The target was a phage gp6-like head-tail connector protein from Gammaproteobacteria.

Target sequence: MMLVTLEEAKHQCYVDHDFDDELITLYIKTASAAVARYIKRDDLTSENAPIEAKYATLAYVGKMYKDRDNDENQDYTHGMLPNFVTAILYPLREPTVQ

Starting binder, an 87-residue minibinder: SRKYATSVFELVYALMPGKGEKEAKEALKEVKASGNKELYKLLKKIAKLRKKARKAGTRDAWWDFSDKSEDLLEENIDLLKREALAN

Predicted structure:
Amino acid sequence: MMLVTLEEAKHQCYVDHDFDDELITLYIKTASAAVARYIKRDDLTSENAPIEAKYATLAYVGKMYKDRDNDENQDYTHGMLPNFVTAILYPLREPTVQ
Amino acid sequence: SRKYATSVFELVYALMPGKGEKEAKEALKEVKASGNKELYKLLKKIAKLRKKARKAGTRDAWWDFSDKSEDLLEENIDLLKREALAN
Repeated sequence: MMLVTLEEAKHQCYVDHDFDDELITLYIKTASAAVARYIKRDDLTSENAPIEAKYATLAYVGKMYKDRDNDENQDYTHGMLPNFVTAILYPLREPTVQ
Repeated sequence: SRKYATSVFELVYALMPGKGEKEAKEALKEVKASGNKELYKLLKKIAKLRKKARKAGTRDAWWDFSDKSEDLLEENIDLLKREALAN
């Protein structure tokens, strides 16, 4: 699942080369899955994703890429989204019934 | 209605590094017209930070924008929650 394109993510990460394309693609897939899980949608694509979901995905990718060289274990709860991101996404959550 | 939630998301999204000034200006105009002064003040601060980064044009300036804009959003988390739920 990729809620954003590689080009959008490279802009978010301020990358102008191709050396990290596989790493950034992994981050897109990771962030996309976390966002989709939070709003309880499994049908999202880069074409139908709400702007909120795209923003959250790009923000998360940016943080993962910025921290990729951090010597410390940064937040192994990678499914956790920043608080301002969850505040933006919360109204999109589909209710869980049954 | 989804008006405020849309305006918050559209403005924040329009302020990302790969987006143009026209999108940011249009979104700020919409929030200003809504009369929500707290939201407008927050988003205008972020837009000002973005303008500084764009003028500098360096990768470090853009990372500084990202850090500072996220800090501003986090500092105003209660406002964002209120605006997201209102729409």

All structures and binding outcomes here were predicted from models of the complex, and none was measured.

A84I left predicted affinity essentially unchanged. Ala84, near the end of the binder's fourth helix, had only grazed target Ala87 and Pro91, whereas isoleucine packed against Ile88 and Pro91. The added hydrophobic contact brought no evident gain, and the starting design remained the parent.

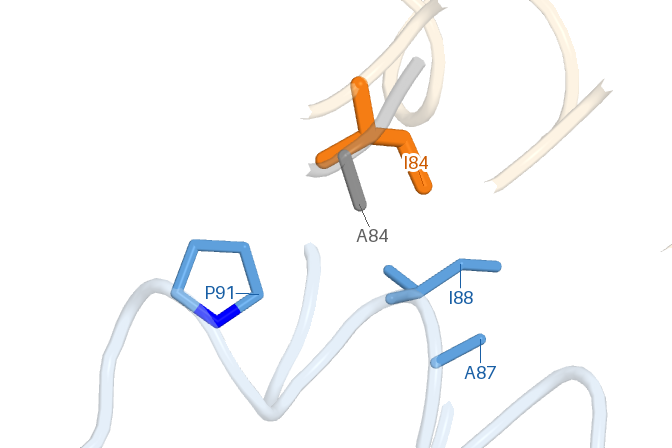
A84I beside target Ala87, Ile88 and Pro91, with the old side chain in gray, the new one in orange and target residues in blue. The close-ups each come from a single predicted structure, whose polar contacts are dashed; only those that persist from model to model count as bonds in the text.

L73H was disfavored by the calculation. Leu73, on the same binder helix, had rested against target Phe84, and with histidine the complex could not be modeled reliably. A rigid, polar ring may have fitted poorly against this hydrophobic surface.

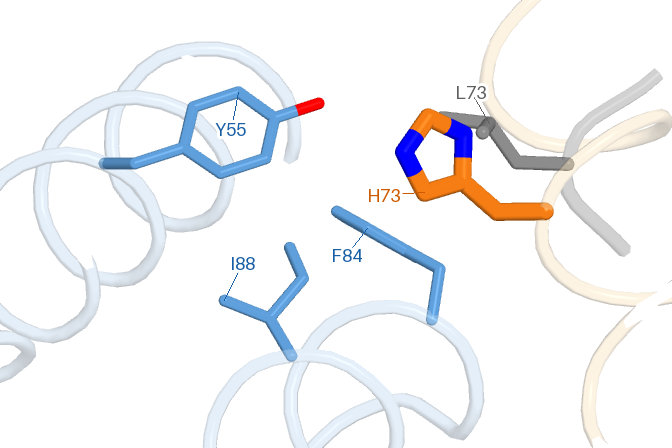
L73H with target Tyr55, Phe84 and Ile88.

S7N+L73T raised predicted affinity and became the parent. Binder Ser7, in the opening loop, had made no lasting contact, while asparagine just reached target Glu52. Thr73 kept leucine's packing on target Phe84, although binder Glu74 lost its hydrogen bond to that residue's backbone. Either mutation could have supplied the gain, but the contrast with histidine suggested that position 73 accepted some polarity in a compact side chain.

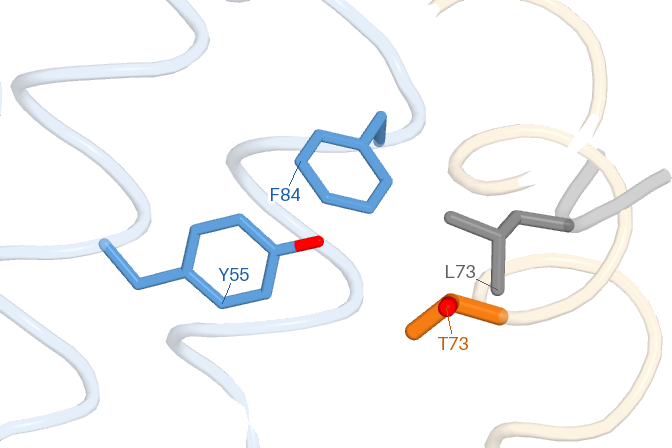
L73T with target Tyr55 and Phe84.

With E10A+E70D, predicted affinity fell sharply, and no dependable binding mode emerged. Glu10 in the binder's first helix had packed on target Ile51, while Glu70 in the fourth had lain against target Phe84 and formed a salt bridge with Lys63. Alanine removed most of one side chain, and aspartate kept the charge of the other at shorter reach. Their effects could not be separated.

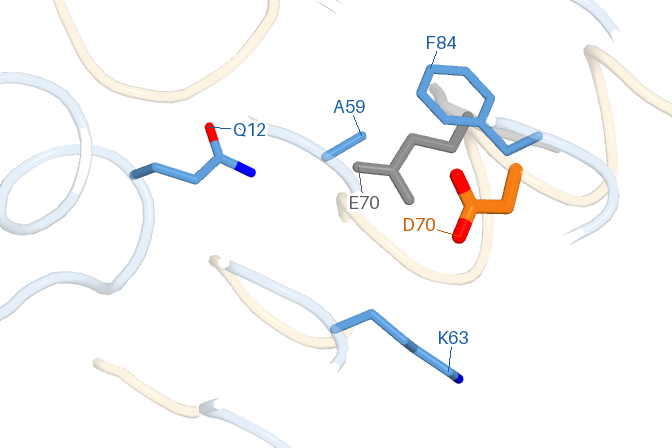
E70D with target Gln12, Ala59, Lys63 and Phe84.

D67N+I77Q was expected to hurt badly. In the parent's fourth helix, Asp67 paired with target Lys63 and Lys66, and Ile77 packed on target Ala87. The mutant had no trustworthy pose. Neutralizing a carboxylate beside the lysines and making a hydrophobic contact polar were both plausible causes.

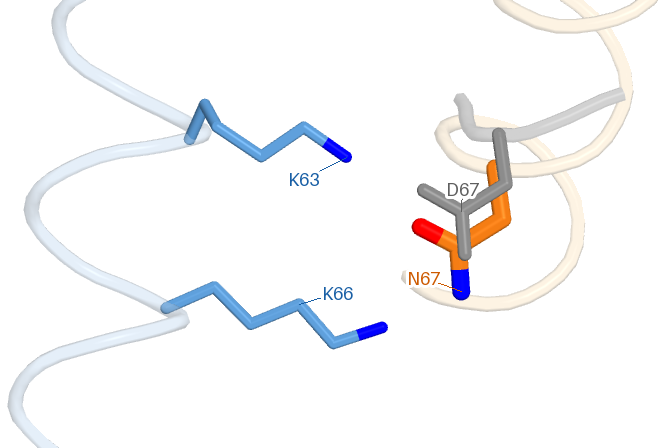
D67N with target Lys63 and Lys66.

The calculation strongly disfavored R59N+W62M+E74Q, leaving its placement on the target uncertain. All three positions lay in the binder's fourth helix. Arg59 had formed a salt bridge with target Asp16 and a hydrogen bond to the backbone of Tyr14. Trp62 had packed on that tyrosine and made a backbone hydrogen bond to it, while Glu74 had touched target Asn83. Losing both a long cation and a broad ring may have loosened the hold on the Tyr14 loop, though neither was tested alone.

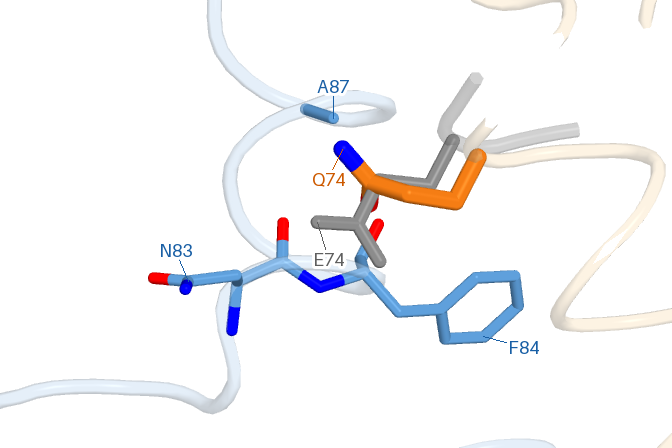
E74Q with target Asn83, Phe84 and Ala87.

I77D+L85V was far inferior by the score and also gave no reliable complex. Binder Leu85, near the C-terminus, had no persistent target contact, whereas Ile77 had packed on target Ala87. Aspartate brought a charge to that nonpolar spot. Together with the I77Q mutant, this suggested that position 77 needed a hydrophobic side chain, although each substitution had come with another mutation.

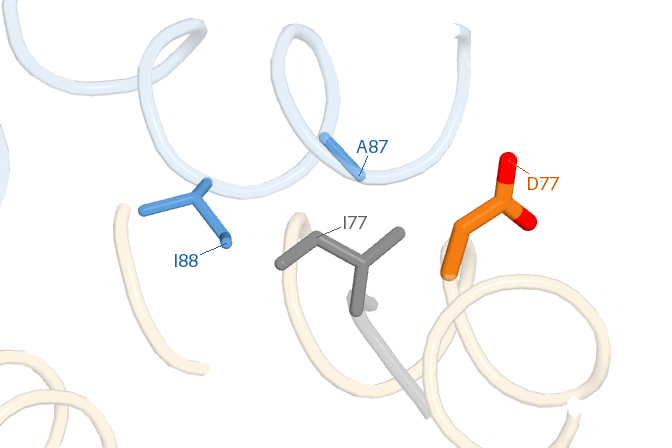
I77D with target Ala87 and Ile88.

For M16D, predicted affinity was much lower. Met16, in the loop after the binder's first helix, had packed on target Tyr55, and with aspartate no convincing pose was found. As a single mutation, it showed that this position mattered. A short, charged group that is costly to strip of water was probably a poor substitute for a flexible, nonpolar chain against the ring.

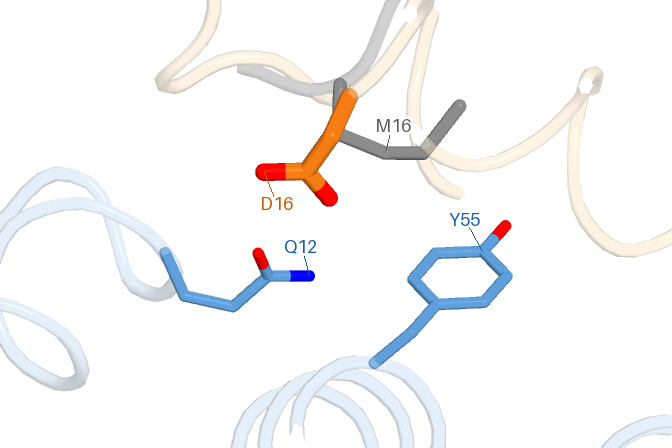
M16D with target Gln12 and Tyr55.

K81N was favored by the calculation and was carried forward. Lys81, late in the binder's fourth helix, had brushed target Pro91, and asparagine lightly touched both Ala87 and Pro91. A shorter, neutral side chain may have suited this nonpolar edge, but such faint contacts did not fully explain the gain.

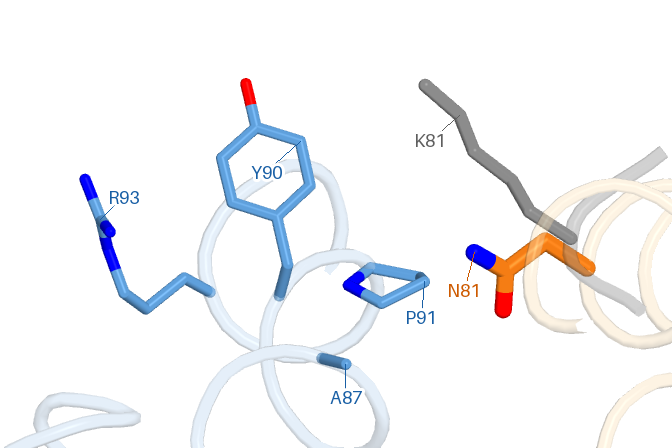
K81N with target Ala87, Tyr90, Pro91 and Arg93.

Predicted affinity decreased steeply with V12F+S66A. Position 12, in the binder's first helix, packed on target Tyr55 as either valine or phenylalanine. In the fourth helix, Ala66 lacked the hydroxyl through which serine had hydrogen-bonded to target Tyr14. Binder Pro17, Arg59 and Trp62 also lost interactions with that tyrosine. The first helix gained contacts, including binder Phe9 with target Tyr55 and binder Tyr13 with target Glu8 and Lys54, but these apparently did not offset the losses around Tyr14.

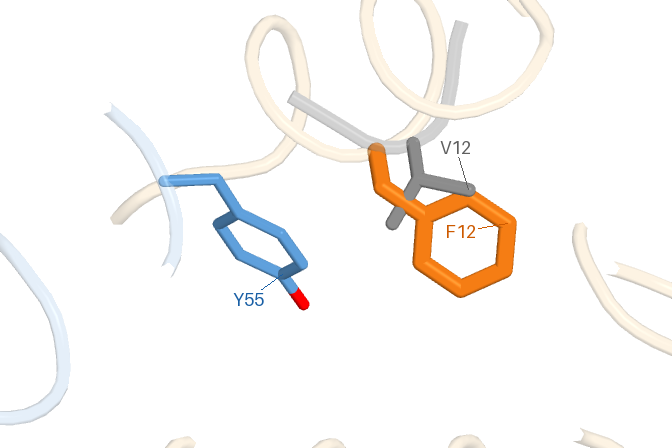
V12F and target Tyr55, from the V12F+S66A mutant.

V12F+S69K was likewise expected to hurt substantially. Binder Phe12 again met target Tyr55, and so did Lys69 from the fourth helix, where serine had made no regular contact. Binder Thr73 shifted from target Phe84 to Ile88, while binder Phe9 and Tyr13 again gained contacts with target Tyr55 and Glu8, respectively. Two enlarged side chains may have crowded Tyr55 when present together, though the contacts alone did not account for so large a drop.

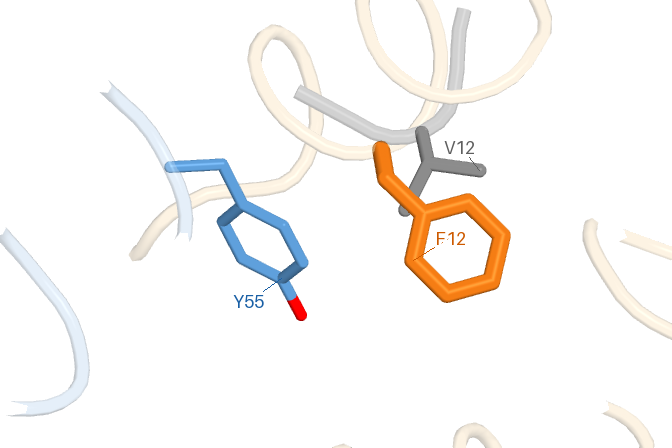
V12F and target Tyr55, from the V12F+S69K mutant.

V12F+L43F+E70N was superior by the score and became the new parent. Here binder Phe12 only skimmed target Tyr55, and position 43, in the third helix, stayed out of the interface. Asn70 kept glutamate's packing on target Phe84 but gave up the salt bridge to Lys63. Binder Asp67 also lost its link to Lys63, and Thr73 left target Phe84. Meanwhile, binder Phe9 gained packing on target Ile51 and Tyr55, and binder Tyr13 hydrogen-bonded to target Glu8. No single mutation could be credited, but pairing with Lys63 was evidently dispensable, and the effect of V12F seemed to depend on its partners.

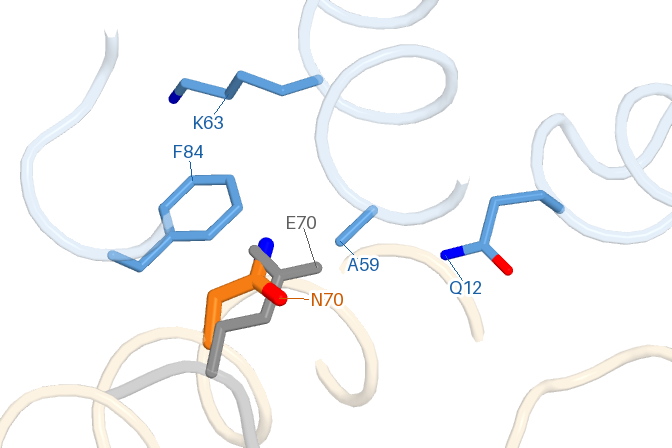
E70N with target Gln12, Ala59, Lys63 and Phe84.

Y4L+T6G+K22E lowered predicted affinity greatly. None of these positions, in the binder's opening loop and second helix, held a stable target contact before or after. Yet binder Phe9 lost its packing on target Ile51 and Tyr55, while Phe12 settled onto Tyr55. The effect was presumably indirect, perhaps because a flexible glycine loosened the approach to the first helix.

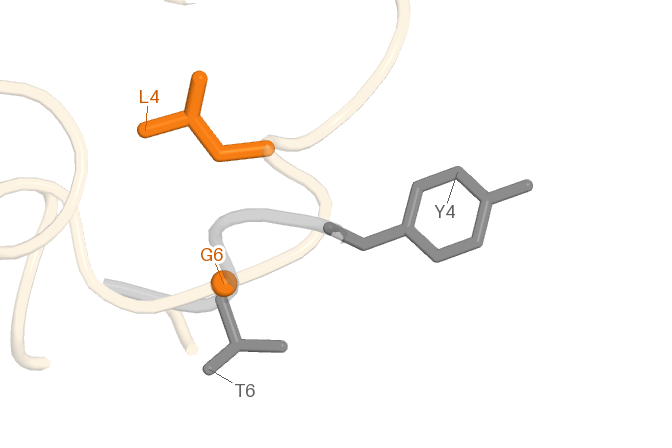
Y4L and T6G, with the parent laid onto the mutant's pose and no target residue near enough to be drawn.

Y4L+S66A+L85A was inferior by the score. Binder positions 4 and 85 remained clear of the target, while Ala66 again forfeited the hydrogen bond to target Tyr14. Binder Pro17 and Arg59 also lost interactions with Tyr14, and Phe9 left target Tyr55. New contacts from binder Phe12, Met16 and Gly57, to target Tyr55, Ala59 and Tyr14 respectively, did not appear to compensate. Both S66A mutants had thus disturbed the same site, suggesting that the serine helped organize it.

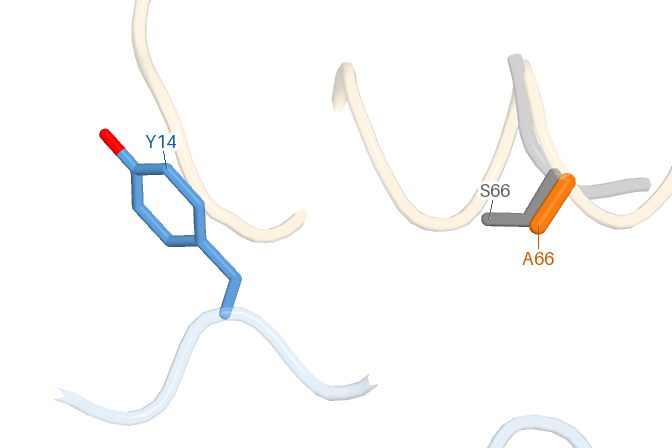
S66A with target Tyr14.

Y4L+K22E+S69K was expected neither to help nor to hurt, so the parent was retained. Binder Leu4 and Glu22 made no sustained target contact. Lys69 hydrogen-bonded to target Tyr55, which serine had scarcely reached, with no net benefit. Lysine could therefore coexist with Phe12 in this background, so crowding was at most a partial explanation for V12F+S69K. The tolerance of Y4L and K22E here also pointed to T6G as the likely liability in Y4L+T6G+K22E.

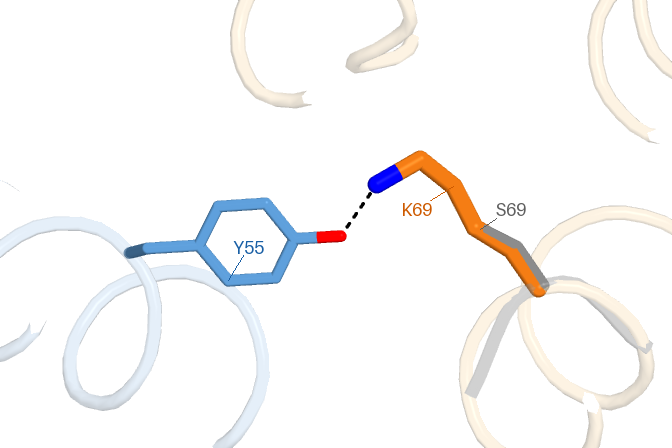
S69K with target Tyr55.

Predicted affinity was far lower for G18K+W63F+T73F. In the loop after the binder's first helix, Lys18 packed on target His11 and Tyr14, where glycine had only grazed His11. Binder Trp63 had spanned target Cys13, Tyr14, Gly62, Tyr65 and Lys66, but the smaller phenylalanine kept just Cys13 and Lys66. Binder Phe73 added target Tyr55 to threonine's contact with Ile88. Elsewhere, binder Pro17 and Trp62 lost interactions with target Tyr14, and binder Arg59 came near the like-charged target Arg68. Reduced coverage at position 63 and excess bulk at 73 could both have contributed.

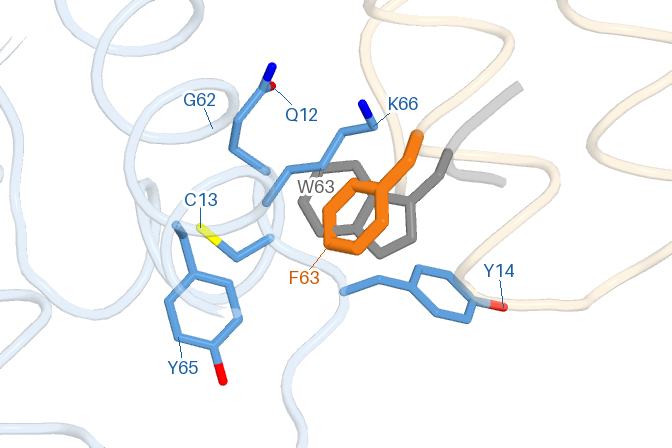
W63F with target Gln12, Cys13, Tyr14, Gly62, Tyr65 and Lys66.

M16I+G18S+S69I was heavily disfavored by the calculation. Binder Met16 had reached target Tyr55 and Leu58, whereas the shorter, branched isoleucine met only Tyr55. Binder Ser18 packed on target His11, and Ile69 hardly touched Tyr55, much like the serine it replaced. Binder Phe9 lost target Ile51 and Tyr55, and binder Arg59 lost its hydrogen bond to target Tyr14, despite new contacts from binder Phe12 and Trp63. Methionine's reach and glycine's backbone freedom may both have mattered in this loop.

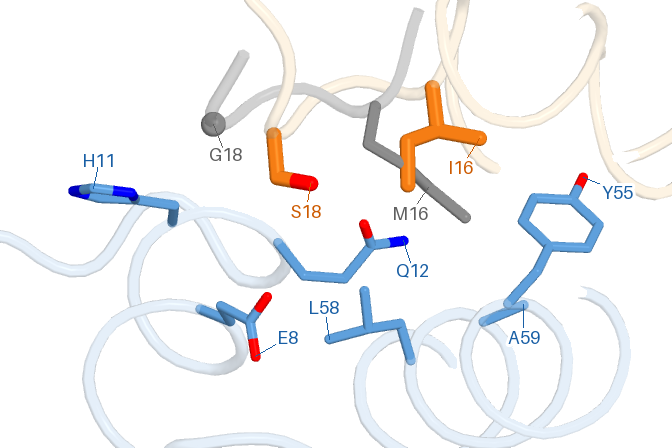
M16I and G18S with target Glu8, His11, Gln12, Tyr55, Leu58 and Ala59.

Y13L+R59Y+N70H sharply decreased predicted affinity and yielded no credible pose. Binder Tyr13 had packed on target Ile51, Tyr55 and Leu58 while hydrogen-bonding to Glu8, a dual role that leucine could not fill. Tyrosine at binder position 59 removed the charge that had paired with target Asp16, and His70 put a larger ring where asparagine had met target Phe84. With several parts of the interface altered together, the cause remained unresolved.

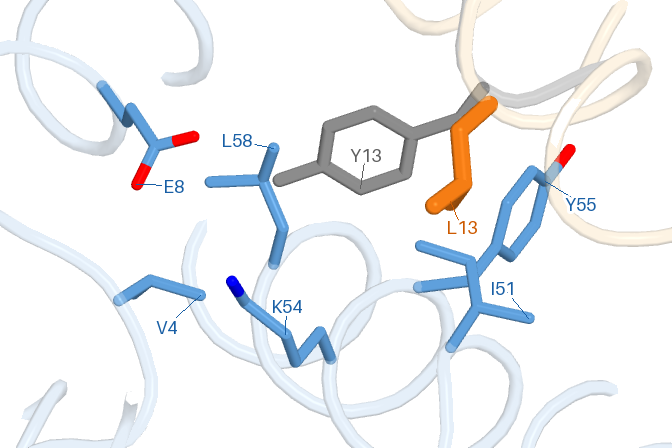
Y13L, with the mutant laid onto the parent's pose, among target Val4, Glu8, Ile51, Lys54, Tyr55 and Leu58.

The best design overall carried S7N+V12F+L43F+E70N+L73T+K81N. Its predicted affinity was much higher than that of the starting binder, and its interface was modeled with confidence.

Final sequence: SRKYATNVFELFYALMPGKGEKEAKEALKEVKASGNKELYKLFKKIAKLRKKARKAGTRDAWWDFSDKSNDLTEENIDLLNREALAN

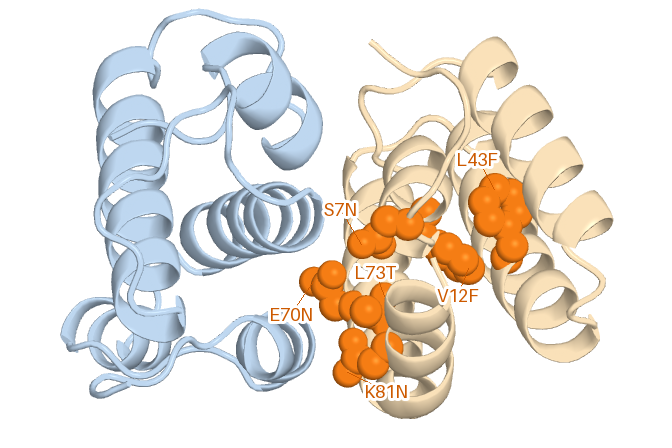
The whole final complex, with the target in pale blue, the binder in pale orange and side chains that differ from the start as orange spheres.

The predictions favored a binder that covered three areas of the target, although most evidence for individual positions came from combined mutations. The hydrophobic face formed by target Ile51, Tyr55 and Leu58 suited aromatic side chains at binder positions 9 and 13 and a long, nonpolar one at 16. At its rim, binder Tyr13 hydrogen-bonded to target Glu8, and in the final model binder Asn7 did so to target Glu52.

Around target Tyr14, the calculations favored keeping broad rings and polar partners together: binder Trp62 and Trp63 for packing, Pro17 against the tyrosine, Ser66 for its hydroxyl and Arg59 for pairing with target Asp16. Binder Asp67 supplied a negative charge for target Lys66, while Lys63 needed no salt bridge.

Along target Phe84, Ala87, Ile88 and Pro91, the preferred design used compact, neutral residues at binder positions 70, 73 and 81 and kept hydrophobic Ile77. The changes the predictions argued against were a charged or shortened side chain at binder position 16, rings at 73, polar groups at 77, glycine at 6, replacement of Gly18, and loss of the side chains surrounding target Tyr14.